The starting design is an 84-residue, three-helix minibinder, modelled against the flagellar secretion chaperone FliS from Pseudomonadota.

Target sequence: MANKRRGANAYRSVGVSSTVPYSDSMQLIQLLFNGLVETLATAEGHFSRNDIEGKGASIERALKILGGLQSSLNFEDGKELARNLSDIYDYASRQLLKANISNNIDIIREVKSLIVEIDSAWQTLPTAINQRSVSMAS

Starting binder sequence: MSEIEEFAEEIARRAVEALRRTKRRMRRREEGEESEEEIAEALREFLFFLQFALGALYLGGDGGREFFEFFLSAYRRYMEEEEE

Here is the predicted structure of the unmutated complex.
Amino acid sequence: MANKRRGANAYRSVGVSSTVPYSDSMQLIQLLFNGLVETLATAEGHFSRNDIEGKGASIERALKILGGLQSSLNFEDGKELARNLSDIYDYASRQLLKANISNNIDIIREVKSLIVEIDSAWQTLPTAINQRSVSMAS
Amino acid sequence: MSEIEEFAEEIARRAVEALRRTKRRMRRREEGEESEEEIAEALREFLFFLQFALGALYLGGDGGREFFEFFLSAYRRYMEEEEE
């Protein structure tokens, strides 16, 4: 709960653009992606050390964050678009379970790489939107 | 059909094609051999079009909102069609 009261810090870190509106749903999604990347990095560490308890705990946390991303698909403007990202999240979930069963760190790295691509796109969304909007207006 | 509607239709078609290619490559990865880089390439293309559409919605004013409404309508239609 204290971390949610500090949402203002996440809001301030998002932008210098005075004209970019950000919905609370988009901010929540950014927080979930950031948490997922961090959790996958933690999982990678546990796999490197063959820490069986840590592996299971970090995989479980990653799966919960992926579930949270799917729950956020109910925000009003992007519901249908976000629903189709759910197949990507399902793939990530299946691969994480496979990585845990097979003790295969390379699968963790693969999933982390894909999530980083999505996180990067979401982090740069205000800048990309502004640049593309100017280009379209011409 | 207006120029905005035609443009939105084309962007939606490309977005759905990129998403389907991503999903197909992910399935190939699970069942056979497909490189991680090929999945990432398709995913980046999908994310590019997704960002473009969301940019129009949030920063494009009335014209951008009109584009997004046409885009979303077409996107839904393409996604409802089976991969044949």

The binder's first helix lies along target residues Asn84 to Arg94, with salt bridges to Asp87, Arg94 and the more distant Glu110. Its second helix runs a largely hydrophobic face along the target from Leu114 to Ile129, while its third covers target Leu81 and the neighbouring Glu80 and Asn84. All structures here are computed, and every effect described is a prediction drawn from them rather than a measurement.

## Positions 43 and 59

Leu43→Lys + Leu59→Val is predicted to make the binder bind the target worse. Binder Leu43 originally rests against target Ile118, and Leu59 against target Ile129. The variant cannot be placed reliably, so its contacts are unknown. A charge beside an isoleucine is a plausible cost, but the shorter valine may also contribute.

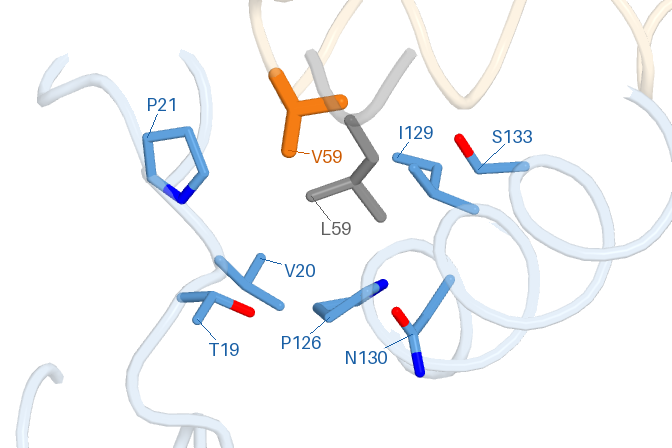
Leu59→Val laid onto the earlier pose near target Pro126 and Ile129, with the old side chain gray, the new one orange and target residues blue. Each close-up shows one of several predicted models, with close polar atoms joined by dashes; some don't hold up in repeat predictions, and the text doesn't count them.

## Positions 39 and 54

Engineered into the starting design, Ile39→Gln + Leu54→Ile loosens predicted binding. Binder Ile39 lies against target Tyr91 and Leu114, and Leu54 meets target Leu125. No dependable pose emerges after the change. Glutamine brings a polar amide to a hydrophobic contact, while isoleucine branches closer to the backbone than leucine, and either could disturb the fit.

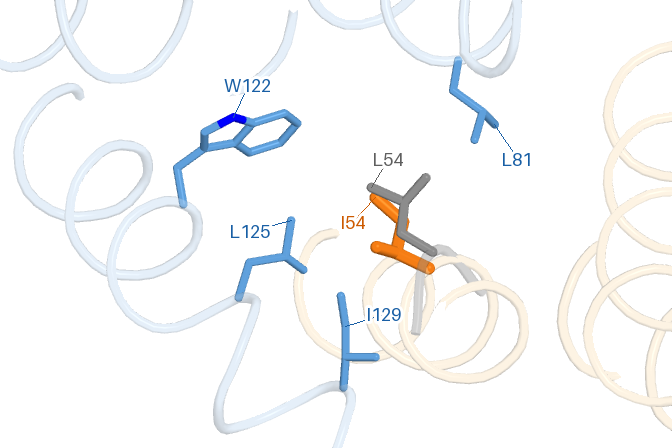
Leu54→Ile laid onto the earlier pose, with target Leu81, Trp122, Leu125 and Ile129.

## Positions 47 and 76

In the Leu47→Asn + Arg76→Gln variant, the binder's modelled hold on the target is weaker, and its placement is uncertain. Binder Leu47 had covered target Glu117, Ile118 and Ala121, and Arg76 had formed a salt bridge with target Glu80. The pair gives up both hydrophobic surface and a charge, and their effects cannot be separated here.

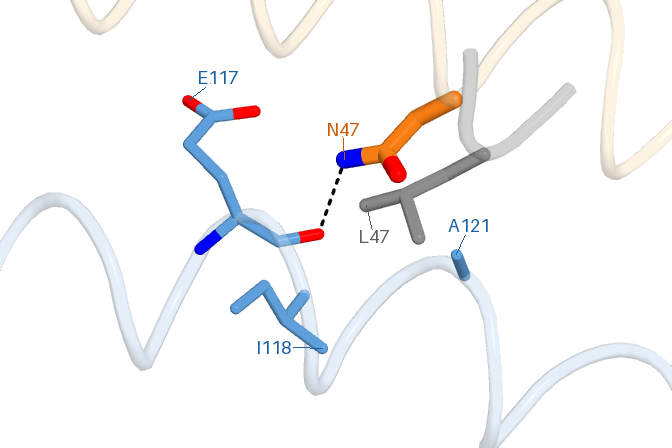
Leu47→Asn with target Glu117, Ile118 and Ala121.

## Position 65

Arg65→Pro is expected to leave the binder binding about as well as before. Neither residue makes a lasting contact with the target from this position in the third helix, which may explain the tolerance. The pose does shift, and binder Gln51 loses its hydrogen bond to target Thr124. The proline is not kept.

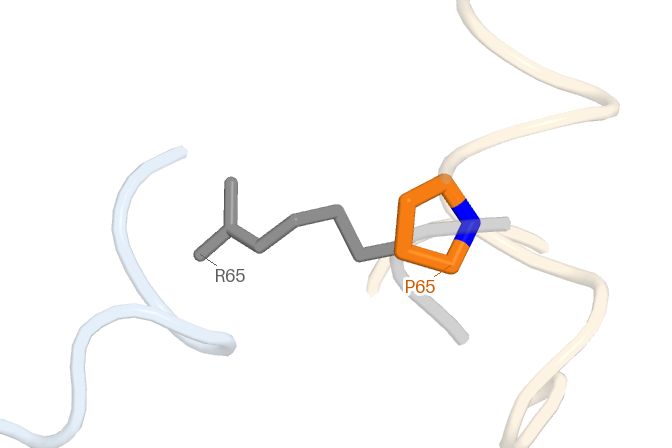
Arg65→Pro, with no target residue close enough to be drawn.

## Positions 19 and 29

Introduced into the starting design, Leu19→Met + Arg29→Val greatly tightens predicted binding. Binder Met19 keeps the leucine's contact with target Asn84. Val29 gives up the arginine's salt bridge to target Glu110 and only grazes that residue, Tyr91, Gln95 and Lys98.

Elsewhere, binder Leu43 gains target Leu114, Phe46 gains target Leu81, and Leu72 gains target Gly78. Binder Glu36 loses target Leu114, and Arg76 loses its salt bridge to target Glu80. Closer hydrophobic packing may outweigh the lost charge pairs, although neither substitution can be credited alone. This variant becomes the working design.

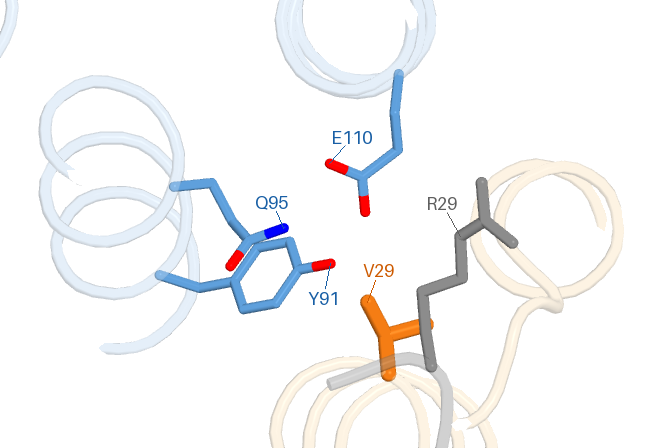
Arg29→Val with target Tyr91, Gln95 and Glu110.

## Positions 51 and 58

With Gln51→Val + Tyr58→Glu, the computed hold on the target is stronger. Binder Gln51 had touched target Ala121 and Leu125, hydrogen bonding to Thr124 and the Ala121 backbone; valine retains just the nonpolar contact with Ala121. Binder Tyr58 had leaned on target Tyr22, whereas glutamate merely brushes Tyr22 and Ala128. Binder Lys23 also loses a hydrogen bond to target Asn84. These losses do not explain the gain, though valine may suit the nonpolar surroundings. Both substitutions are carried forward.

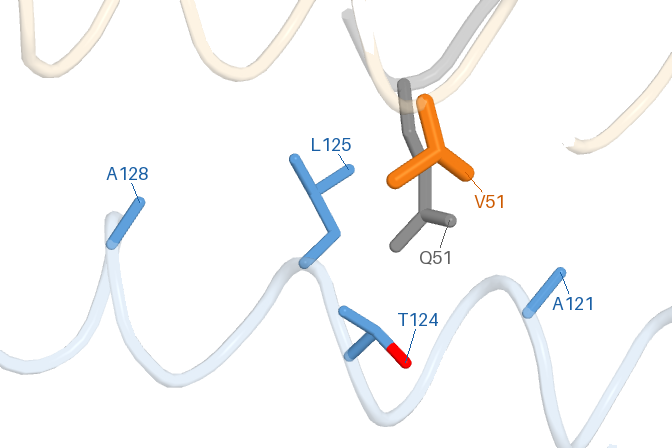
Gln51→Val with target Ala121, Thr124, Leu125 and Ala128.

## Position 19

Met19→Asn is predicted to make the binder bind far worse. In the working design, the methionine spans target Asn84 and Ile88. Asparagine keeps no regular contact, and the binder adopts another pose. Since leucine and methionine both reach the target from here, the site appears to need a longer, nonpolar side chain.

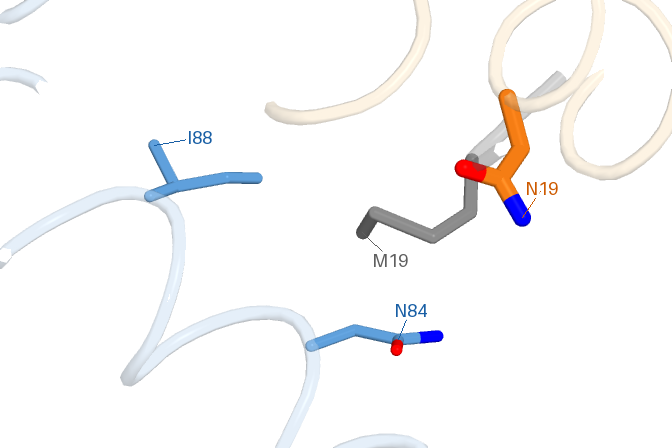
Met19→Asn with target Asn84 and Ile88.

## Positions 36 and 79

Built into the working design, Glu36→Ala + Met79→Arg sharply loosens modelled binding and leaves no trustworthy pose. Binder Glu36 had hydrogen bonded to target Tyr91 and touched Leu114 and Glu110, despite sharing the latter's charge. Binder Met79 had only skimmed target Asn84. Any relief of repulsion by alanine seems outweighed by its lost contacts, by the new arginine, or by both.

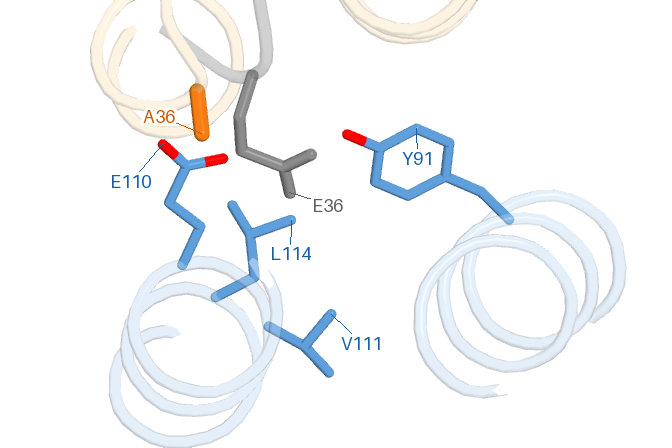
Glu36→Ala with target Tyr91, Glu110, Val111 and Leu114.

## Position 26

In the Met26→Tyr variant, the predicted hold is much weaker. Binder Met26 fits against target Ile88 and Tyr91, but the tyrosine finds no stable partner and the binder sits differently. A flexible methionine can probably adapt to a space that a rigid, hydroxyl-bearing ring cannot.

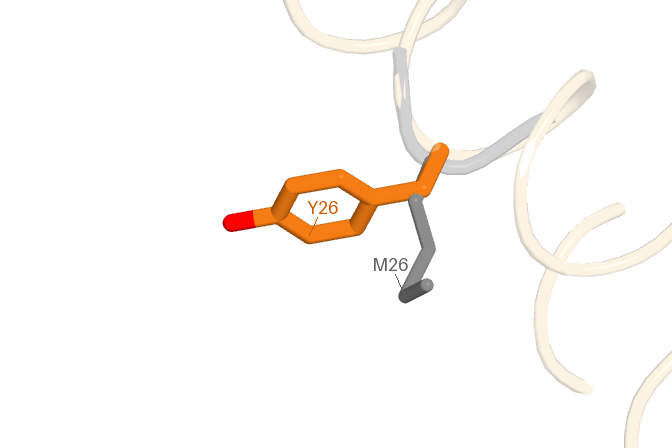
Met26→Tyr with the old binder laid onto the new pose and no target residue close enough to be drawn.

## Positions 30 and 75

Glu30→Tyr + Tyr75→Phe makes the binder bind far worse in the prediction, with no clear placement. Binder Glu30 had rested on target Tyr91 and paired with Arg94. Binder Tyr75 had covered target Glu80, Leu81 and Asn84, hydrogen bonding to the last. Each substitution removes a polar group with a specific partner, so either could be responsible.

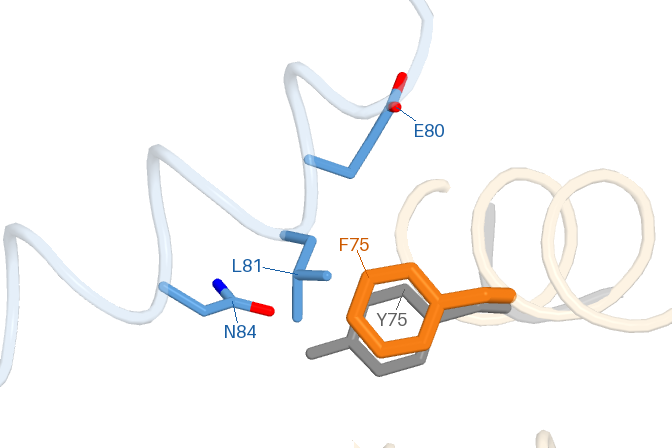
Tyr75→Phe laid onto the earlier pose, with target Glu80, Leu81 and Asn84.

## Position 43

Placed in the working design, Leu43→Gln is expected to loosen binding. The binder's leucine contacts target Ile118, whereas glutamine makes only a glancing contact with target Tyr91 in a changed pose. Together with the earlier lysine variant, this suggests that the surface around Ile118 is poorly served by polar side chains.

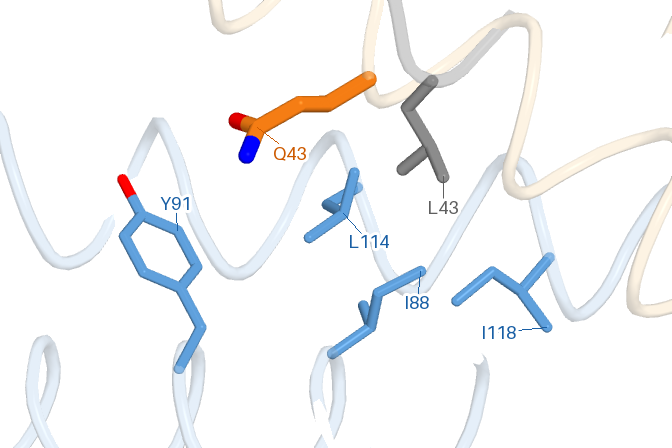
Leu43→Gln with target Ile88, Tyr91, Leu114 and Ile118.

## Position 39

With Ile39→Thr, the binder's computed hold is far weaker, and no convincing pose remains. Binder Ile39 had bridged target Tyr91 and Leu114. Threonine retains the branched shape but is shorter and carries a hydroxyl. As the glutamine variant also fared worse, hydrophobic bulk is probably what this site requires.

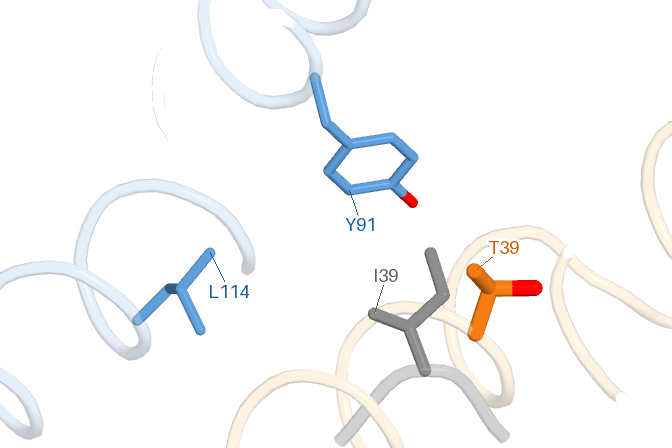
Ile39→Thr with target Tyr91 and Leu114.

## Positions 23 and 30

Lys23→Gln + Glu30→Tyr is predicted to make the binder bind much worse. Binder Lys23 had formed a salt bridge with target Asp87, and Glu30 with target Arg94. Neither replacement engages the target consistently, and the pose changes. These complementary charges may hold the first helix in register. Tyr30 appears in both this variant and the earlier Phe75 variant, but is never tested alone.

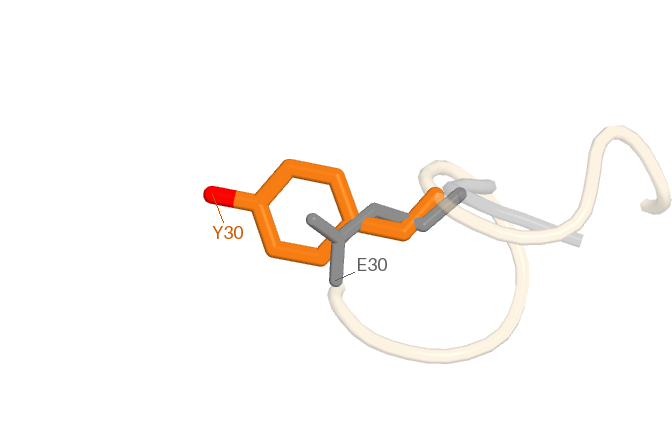
Glu30→Tyr with the old binder laid onto the new pose and no target residue close enough to be drawn.

## Position 40

Engineered into the working design, Ala40→Arg tightens predicted binding. The binder's alanine scarcely reaches target Leu114, while arginine extends across Ser113, Leu114 and Glu117. Its long side chain likely fills unused space, and its charge suits a surface flanked by glutamates. The gain comes even though binder Ile39 loses contact with target Leu114 and Arg44 no longer lies closely against target Glu117. Arg40 is carried forward.

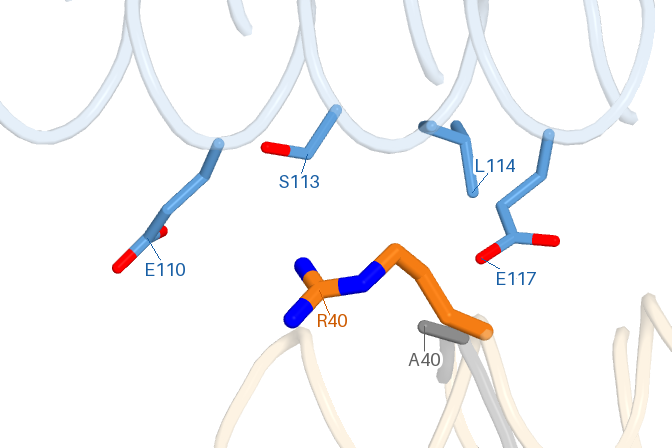
Ala40→Arg with target Glu110, Ser113, Leu114 and Glu117.

## Position 69

In the Glu69→Arg variant, the modelled hold is far weaker, and the binder cannot be positioned with confidence. Binder Glu69 has no persistent target partner, so the contacts do not explain this. The charge reversal might disturb the binder's own third helix.

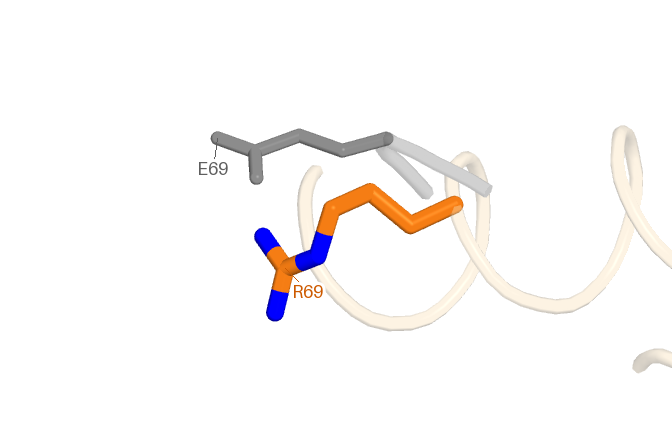
Glu69→Arg, with no target residue close enough to be drawn.

## Positions 46 and 55

Phe46→Met + Gly55→His is expected to make the binder bind far worse, and it yields no reliable pose. Binder Phe46 had covered target Leu81 and Leu85, while Gly55 had lain just within reach of target Leu125. Methionine may fill the aromatic ring's space poorly, or histidine may crowd a close approach between the chains.

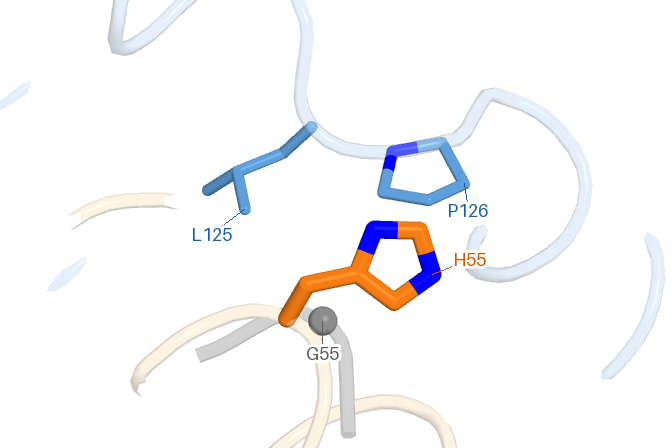
Gly55→His laid onto the earlier pose, with target Leu125 and Pro126.

## Position 76

Added to the working design, Arg76→Ser tightens computed binding. Both residues touch target Glu80, and the arginine's original salt bridge is already absent by this stage. Binder Met79 now also reaches target Glu80, while Leu54 loses target Met26. The small serine may let the third helix settle more comfortably. Ser76 is kept, and its benefit suggests that lost charge here need not explain the earlier Asn47 + Gln76 result.

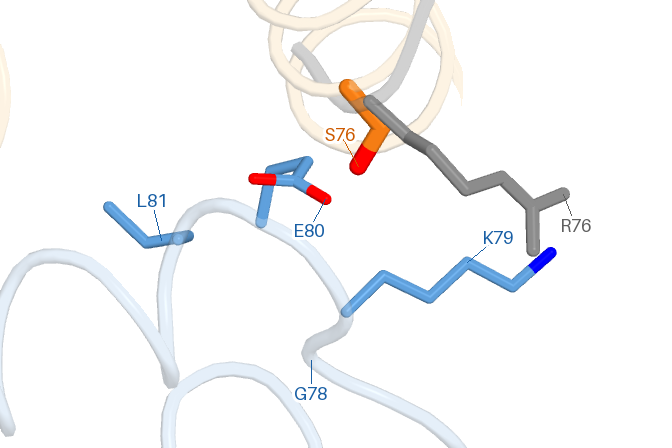
Arg76→Ser with target Gly78, Lys79, Glu80 and Leu81.

## Position 79

In the Met79→Arg variant, the predicted hold is much weaker. Binder Met79 lies against target Glu80 and Asn84. Arginine forms a salt bridge with that glutamate, but in a different pose, so the charge pair apparently fails to compensate for the original fit. This substitution could also account for the earlier Ala36 + Arg79 result, leaving the role of binder Glu36 unresolved.

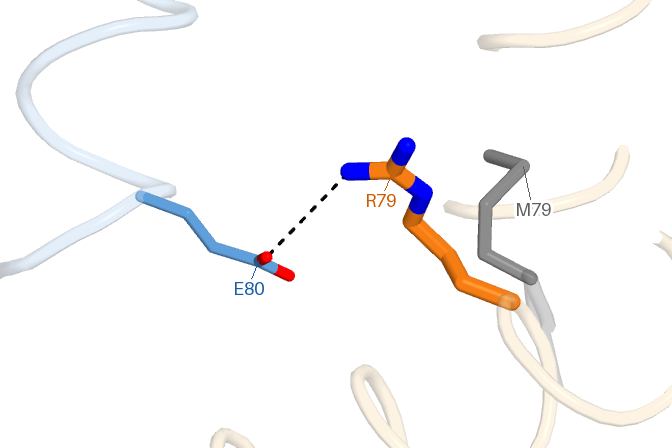
Met79→Arg with the old binder laid onto the new pose, beside target Glu80.

## The resulting design

The best design overall carries Leu19→Met + Arg29→Val + Gln51→Val + Tyr58→Glu + Ala40→Arg + Arg76→Ser. It is predicted to bind far better than the starting design, with a confidently modelled interface.

Final binder sequence: MSEIEEFAEEIARRAVEAMRRTKRRMRRVEEGEESEEEIREALREFLFFLVFALGALELGGDGGREFFEFFLSAYSRYMEEEEE

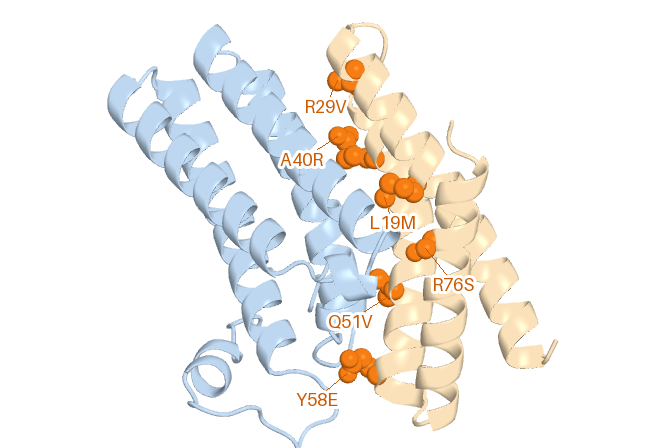
The whole final complex, with the target pale blue, the binder pale orange and side chains that differ from the start as orange spheres.

The predictions favor a hydrophobic centre. Binder Met19 and Met26 cover target Ile88, Ile39 meets target Tyr91, and Leu43 meets target Leu114 and Ile118. Single substitutions argue against polar replacements at 19, 39 and 43, and against tyrosine at 26. Binder Phe46, Leu47, Leu50, Val51 and Leu54 continue this surface over target Leu81, Leu85, Ala121, Trp122 and Leu125, although their individual contributions are not isolated.

Around that centre, the models favor a long, positive side chain at binder position 40, which in the final complex pairs with target Glu110, and a small serine at 76. Paired substitutions give more tentative support for keeping binder Lys23 opposite target Asp87, Glu30 opposite target Arg94, and the Tyr75 hydroxyl beside target Asn84. Arginine is disfavored at binder positions 69 and 79, even though at 79 it forms a salt bridge. On this target, a charge pair seems worthwhile only when it leaves the hydrophobic fit intact.